# A helical minibinder against a flavodoxin-like domain

The starting design was a 68-residue minibinder that lay with its second and third helices against a flavodoxin-like domain-containing protein from Pseudomonadota. All structures and outcomes described here were computed, and none was measured in an experiment.

Target sequence: MSSLLIVYHTQSGSCAALARAAREGASLEASVEVVVRRACDAGIEDLATADGLLLVAAENSGSLSGACKDFLDRVFYPAIERAVVLPYVLLVSAGNDGRGAVKQAERILRGIPLKPVAEAQIFRGVPEQKHLQLSHEAGQGLAAGLAMGIF

Starting binder sequence: GKSIEELLDEIEEILAKNAPDSQKKALMMALYQQYEAHKRDGGDPQAFIRFLQEAIEMIKEYFERLRQ

Co-folded model of the target and the binder:
């Protein structure tokens, strides 16, 4: 049974809403176990036991939020040492940009290296229904790919 | 041989016959975005063709197992 780890950090509730939608989409795959963790509670053991990662991060003042950066820093070298290689999806919640957070997060993720399944998506402003639907689709797509063995 | 676009169309057709529309849409979006990233990173088109050829076989096998 494949497993998908969803890691999120939220201050305003936006990333939590996106993570919930992604979890709902991924859960449509009965053969995939979905594990959801806050960034501060996630670590190398969660990542090393997963078959895929969906990271829901915030951009704060042009940079990746501190909690998401802390998670990535804590897992970076251990993941390399344990040869963790898995597909990932990156979703970013931002006020008006999001590109700085994407750049910072992907530099670390690809340095491990983890493999992006799709381009990072940036959701600006308070999440609208269309953003939640896109997050749902991202979770479903990653889980489906894991179930079918193509990711 | 088949082009990348032809291979993506073949995957979409297999999914249309075997999967709910939402699953097809979600997976196809991921595959199209992977192709765009591959091009942006300067990736070898033949490597992506091989990936899609393998994906087609794995997807066919997956749905065959579900029917048994």
């Amino acid at each position: 049974m494949s497993s998908l780890l969803i890691v999120y950090h939220t201050q305003s509730g936006s990333c939590a809403a996106l993570a919930r939608a992604a979890r709902e989409g991924a859960s449509l795959e009965a053969s995939v176990e979905v594990v959801v963790r806050r960034a501060c509670d996630a670590g190398i053991e969660d990542l090393a036991t997963a078959d895929g990662l969906l990271l829901v991060a915030a951009e704060n003042s042009g940079s990746l939020s501190g909690a998401c950066k802390d998670f990535l820093d804590r897992v970076f070298y251990p993941a390399i040492e344990r040869a963790v290689v898995l597909p990932y999806v990156l979703l970013v919640s931002a006020g008006n940009d999001g590109r700085g957070a994407v750049k910072q997060a992907e530099r670390i993720l690809r340095g491990i290296p983890l493999k992006p399944v799709a381009e990072a998506q940036i959701f600006r402003g308070v999440p609208e229904q269309k953003h939640l639907q896109l997050s749902h689709e991202a979770g479903q797509g990653l889980a489906a790919g894991l179930a079918m063995g193509i990711f | 041989g088949k082009s990348i676009e032809e291979l993506l169309d073949e995957i979409e057709e297999i999914l249309a016959k075997n999967a709910p529309d939402s699953q097809k849409k979600a997976l196809m979006m991921a595959l199209y975005q992977q192709y765009e990233a591959h091009k942006r990173d300067g990736g070898d088109p033949q490597a992506f063709i091989r990936f899609l050829q393998e994906a087609i076989e794995m997807i066919k096998e997956y749905f065959e197992r579900l029917r048994q």

Binder helix 2 ran from target Gln140 and Glu137, past Phe151, to the target loop holding Val117, Ala118 and Glu119. Helix 3 covered the largely nonpolar target stretch from Ala147 to Ile150, and helix 1 reached target Met148 through Leu15. Each variant was made from the running best, initially this design, and compared with it.

## The rim around target Met148

S22F+A26S+Y62F, set against the running best, was predicted to bind far more weakly. Binder Ser22 had donated or accepted a hydrogen bond at target Gln140; Phe22 instead rested against Gln140 and Leu28, while binder Ser26 formed a new hydrogen bond to Gln140. Binder Phe62 kept the tyrosine's contacts with target Ala147 and Met148. These modest exchanges did not explain so large a loss.

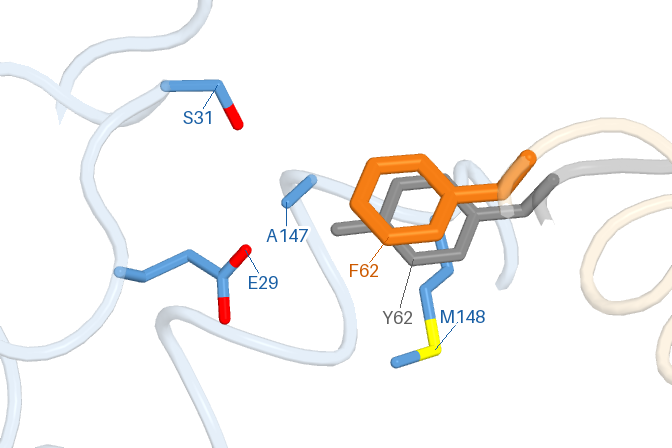
Binder Y62F beside target Glu29, Ser31, Ala147 and Met148, with the old side chain gray, the new one orange and target residues blue. In every panel, a dashed line is a polar contact in that particular model; the text follows the consensus of the predictions, so the two can differ.

Relative to the running best, L31H+E36P+Y62R made the modelled interaction much weaker. No reliable pose emerged. Binder Tyr62 had covered target Ala147 and Met148, whereas Leu31 and Glu36 had only grazed the target. A charge beside that nonpolar patch, or a proline interrupting the backbone hydrogen bonds of helix 2, could have contributed.

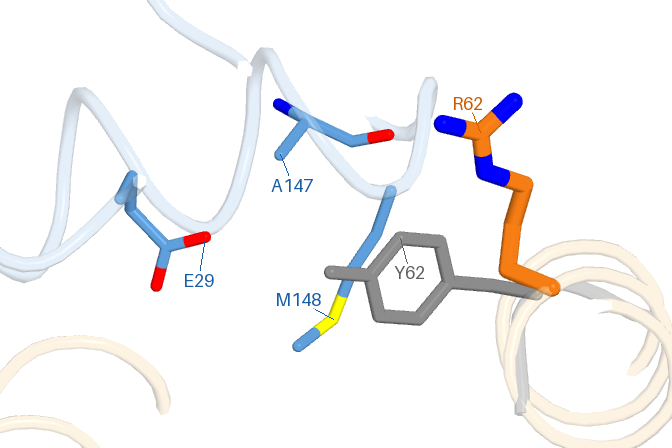
Binder Y62R near target Glu29, Ala147 and Met148, with the variant laid onto the earlier pose.

L15F+A37G+A55V left the binder's predicted hold far looser than that of the running best. Binder Leu15 had met target Met148, Ala55 had met Ile150, and Ala37 had brushed Glu119. The variant could not be placed with confidence. Two larger side chains may have crowded the fit, and glycine may have made helix 2 less stable.

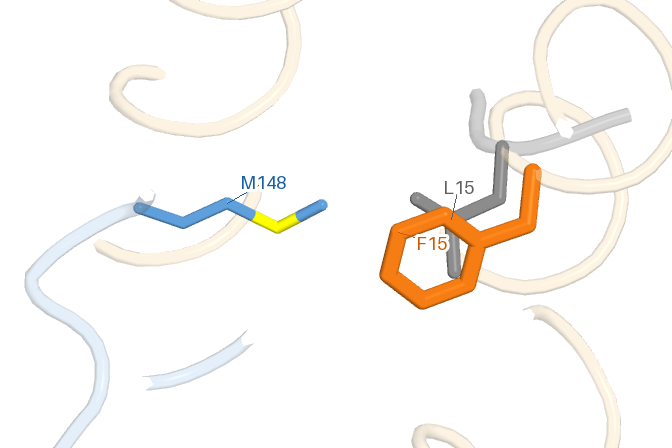
Binder L15F beside target Met148.

With E36K+F63A, the binder was expected to bind much more loosely. Binder Lys36 lay against target Glu119, which Glu36 had hardly reached. Ala63, however, lost the phenylalanine's contact with target Met148, and binder Ile59 lost its contact there too. Uncovering the methionine plausibly outweighed any benefit from bringing opposite charges together.

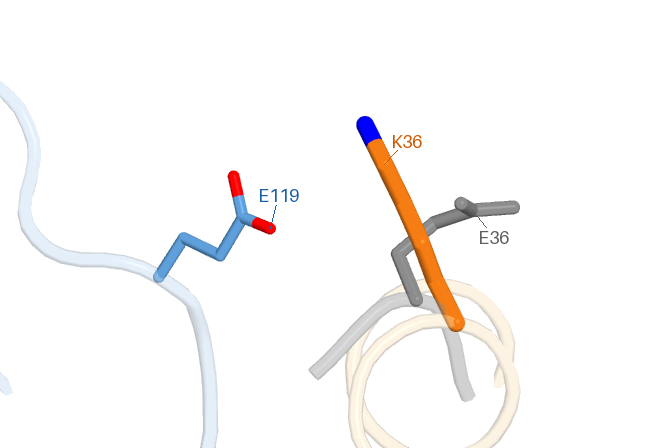
Binder E36K beside target Glu119.

## The face of binder helix 2

Against the running best, L31W+Q33K+F51V lost heavily on predicted affinity. Binder Gln33 had rested on target Ala118 and hydrogen-bonded to the Glu119 backbone, while binder Leu31 and Phe51 had skirted target Ile150. With no dependable pose, the cause stayed uncertain: lysine may have suited the backbone contact poorly, or the two changes in size may have disturbed the binder's own packing.

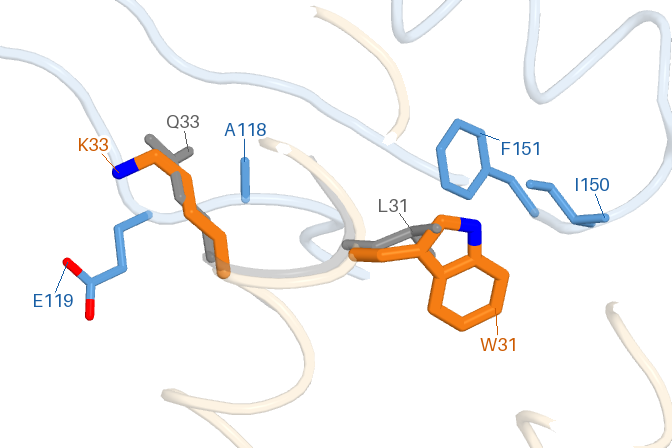
Binder Q33K+L31W with target Ala118, Glu119, Ile150 and Phe151.

A26I+L27P+R40M was computed to bind far more weakly than the running best. Binder Leu27 had nestled against target Met148, Ile150 and Phe151, but Pro27 only skimmed Gly141 and Ile150. Binder Ile26 met target Ala138 and Gly141 in place of Glu137 and Gln140, and Met40 lost the arginine's salt bridge to target Glu119. The binder shifted, giving up hydrogen bonds to target Gln140 and Glu29, which suggested that helix 2 no longer fitted its original seat.

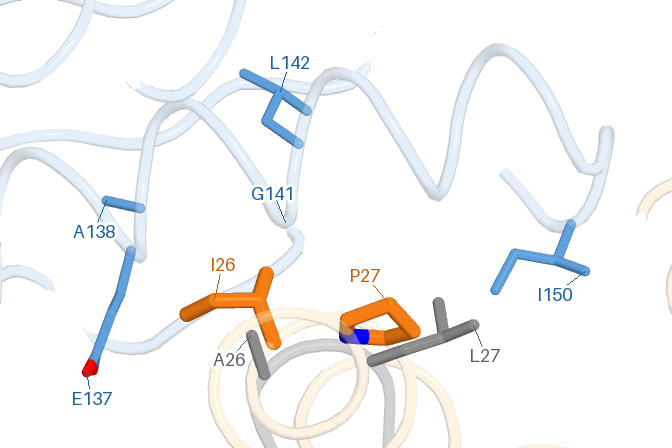
Binder A26I+L27P near target Glu137, Ala138, Gly141 and Ile150, with the old binder laid onto the new pose.

Relative to the running best, L27H+M29H+R40W greatly weakened the predicted interaction. The bound arrangement was unresolved. Binder Met29 had scarcely touched target Glu137, so likelier liabilities were a polar histidine in the nonpolar seat of binder Leu27 and a tryptophan unable to form a salt bridge with target Glu119.

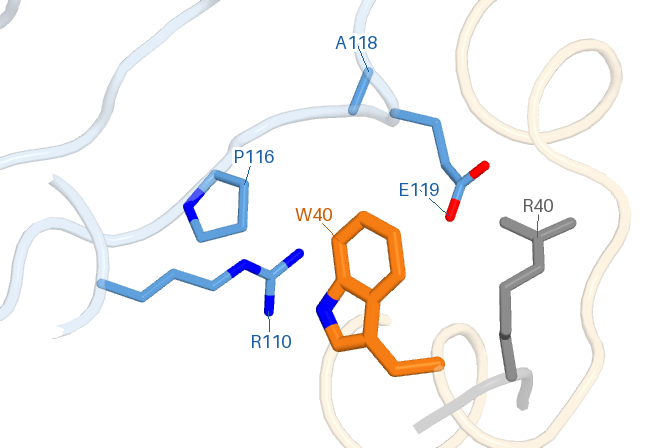
Binder R40W with target Arg110, Pro116, Ala118 and Glu119.

A26T+L27E+E36R left the modelled grip on the target much looser. No trustworthy pose was found. Binder Glu27 would have brought a charge to where leucine had met target Met148, Ile150 and Phe151, probably at a high cost in lost hydration. Binder Thr26 added a branch near target Glu137 and Gln140, while position 36 had been peripheral.

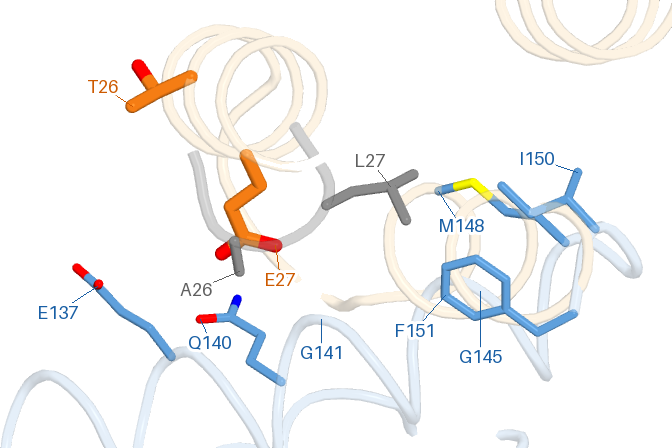
Binder L27E+A26T near target Glu137, Gln140, Met148, Ile150 and Phe151, with the variant laid onto the earlier pose.

For S22A+M29R+A55P, the prediction was far looser binding. The new contacts could not be established. Binder Ala22 lacked the hydroxyl that had bonded to target Gln140, and Pro55 may have distorted helix 3 where alanine had met target Ile150. Any attraction between binder Arg29 and target Glu137 was apparently insufficient to compensate.

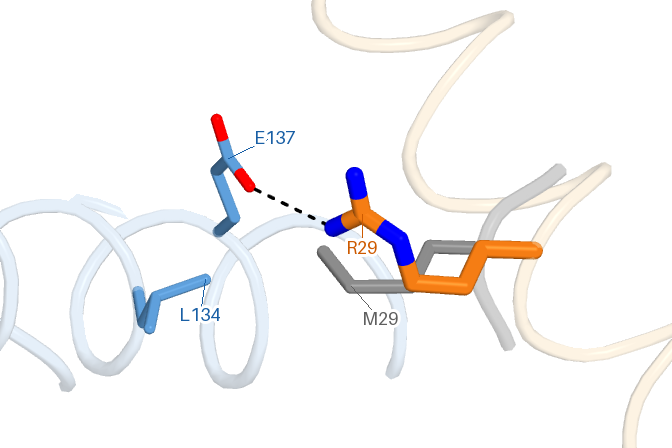
Binder M29R beside target Leu134 and Glu137.

Against the running best, A26T+A37K+F51L fell far behind in computed affinity. Binder Ala26 had sat against target Glu137 and Gln140, with Ala37 and Phe51 making glancing contacts, but none of their replacements touched the target steadily. The pose moved, and contacts with target Glu29, Val117 and Glu119 disappeared. Enlarging two alanines may have pushed helix 2 out of place.

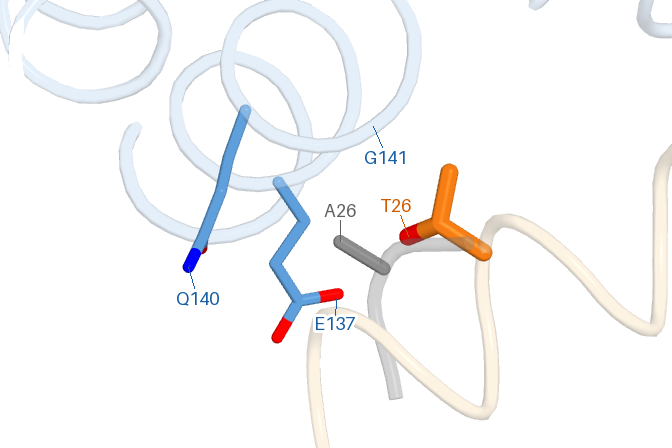
Binder A26T with target Glu137, Gln140 and Gly141.

## Binder helix 3 and target Ile150

D41E+A55V+M58G, compared with the running best, was predicted to bind much more weakly. Binder Glu41 kept the aspartate's charge but lost its salt bridge to target Arg110, suggesting that length mattered. Binder Val55 still met target Ile150, whereas Gly58 gave up the methionine's packing against Gly149 and Ile150. Packing against target Gln140 and Val117 also lapsed, so the damage had several possible sources.

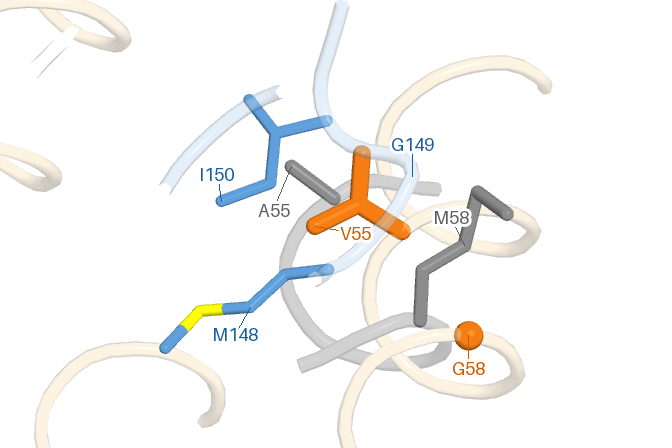
Binder M58G+A55V beside target Met148, Gly149 and Ile150.

Relative to the running best, E36R+M58L made the predicted interaction stronger, and both substitutions were carried forward. Binder Leu58 kept the contact with target Ile150 but not Gly149. Binder Arg36, like the glutamate before it, only grazed target Glu119. The contacts offered no clear explanation, although relief of charge repulsion or a less flexible nonpolar side chain could have helped. The earlier loss with E36R now seemed more likely due to A26T or L27E.

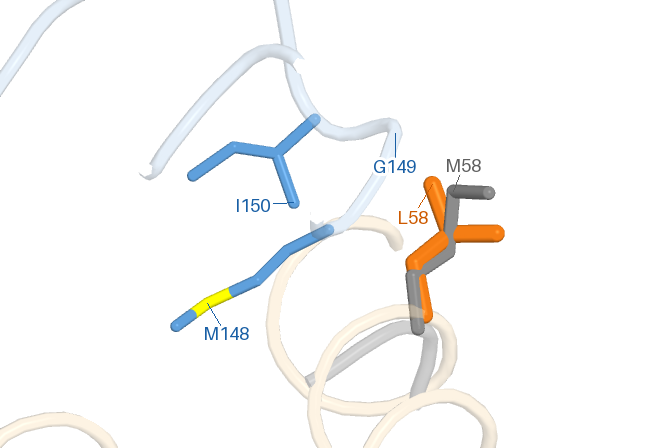
Binder M58L beside target Met148, Gly149 and Ile150.

A37S+A55V+L58K left the expected hold looser than that of the new running best. Binder Ser37 made only marginal contact with target Glu119, against which Ala37 had by then settled. Binder Val55 and Lys58 both still met target Ile150, but Leu27 and Ile59 no longer did, and binder Ala30 left target Phe151. New contacts with target Gly141 and Ala144 apparently did not make up for this thinner cover.

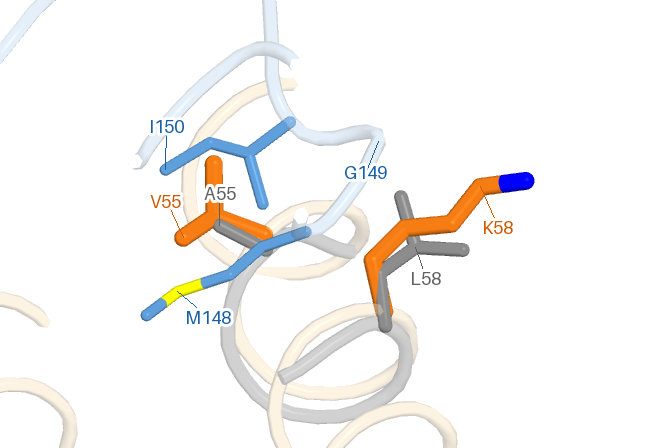
Binder L58K+A55V with target Met148, Gly149 and Ile150.

## The target Val117 loop and the end of binder helix 3

With Q34H+E57P+E61A, the binder was predicted to bind far more tightly, and all three substitutions entered the running best. Binder Gln34 had simply leaned on target Val117. His34 packed against both Val117 and Phe151 and hydrogen-bonded to the Val117 backbone, with the two main chains also bonding. Binder Leu27, Ala30 and Ala37 gained contacts with target Ala144, Gly141 and Ala118, respectively, while Ala26 left Glu137 and Leu27 left Phe151.

Histidine's flat, hydrogen-bonding ring plausibly suited a site where exposed backbone lay beside nonpolar side chains. Binder positions 57 and 61 made no steady target contact before or after, but an effect through the shape of helix 3 could not be excluded.

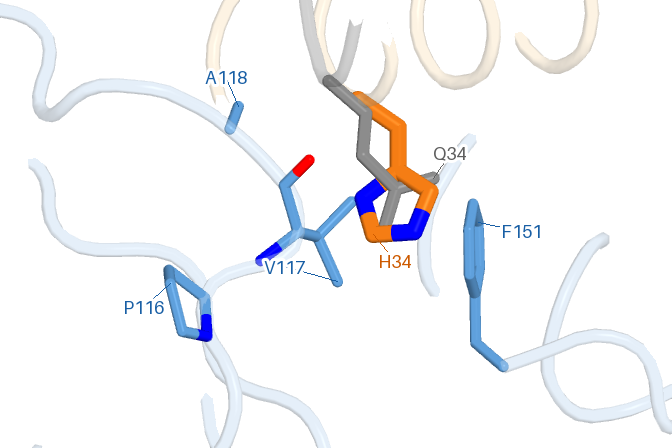
Binder Q34H with target Pro116, Val117, Ala118 and Phe151.

Against the running best, L58P+F63Y roughly tied on predicted affinity and was not adopted. Binder Pro58 still met target Ile150, and Tyr63 still covered Met148. Binder Tyr62 gained a hydrogen bond to target Glu29, while Leu15 and Gln23 parted from target Met148 and Leu27 from Ala144. Gains and losses may have balanced, and this part of helix 3 appeared to tolerate proline.

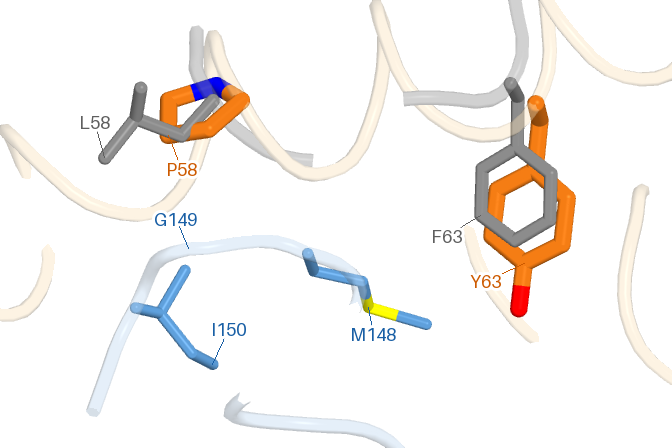
Binder L58P+F63Y beside target Met148, Gly149 and Ile150.

H34Q+P57E+L58K was modelled as binding far more weakly than the running best. Binder Gln34 still touched target Val117 and Phe151 and bonded to the Val117 backbone, but the bond between main chains vanished. Binder Lys58 stayed on target Ile150 and added a hydrogen bond to the Gly149 backbone, while Leu27 traded target Ala144 for Phe151. The result was consistent with a role for binder His34 or Pro57, though lysine, present in an earlier losing variant, confounded the comparison.

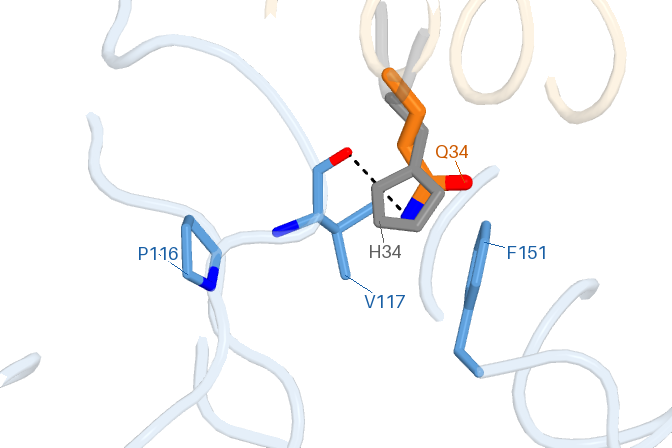
Binder H34Q with target Pro116, Val117 and Phe151.

## The interface as a whole

The best design overall carried Q34H+E36R+E57P+M58L+E61A. It had a confidently modelled interface and was predicted to bind far more tightly than the starting design.

Final binder sequence: GKSIEELLDEIEEILAKNAPDSQKKALMMALYQHYRAHKRDGGDPQAFIRFLQEAIPLIKAYFERLRQ

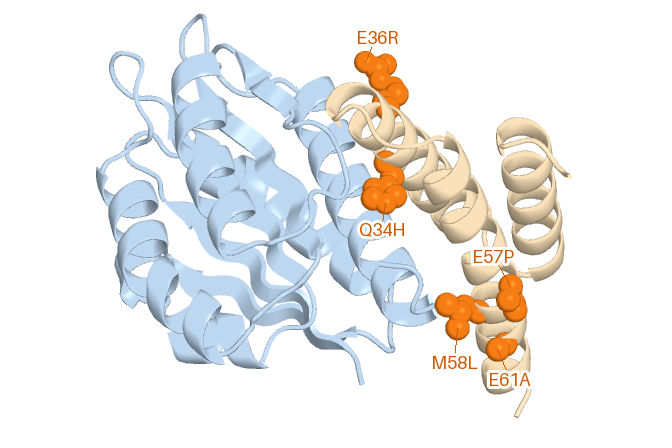
The final complex, with the target pale blue, the binder pale orange and side chains that differ from the start as orange spheres.

The predictions favored nonpolar cover over target Met148, Ile150 and Phe151, supplied by binder Leu15, Leu27, Leu58 and Ile59 and by aromatic rings at 51, 62 and 63. They favored small residues at binder positions 26, 37 and 55, where every replacement of alanine belonged to a losing variant. The preferred polar contacts joined binder His34 to the target Val117 backbone, Ser22 to Gln140, Gln23 to Glu29 and Asp41 to Arg110, with binder Arg36 and Arg40 near target Glu119.

They disfavored variants that put polar residues or proline at binder position 27, stripped away the side chain at 58 or 63, or placed lysine at 58. Proline accompanied losses at 36 and 55 but was tolerated at 57 and 58. Because every variant combined substitutions, these preferences remained inferences about individual positions.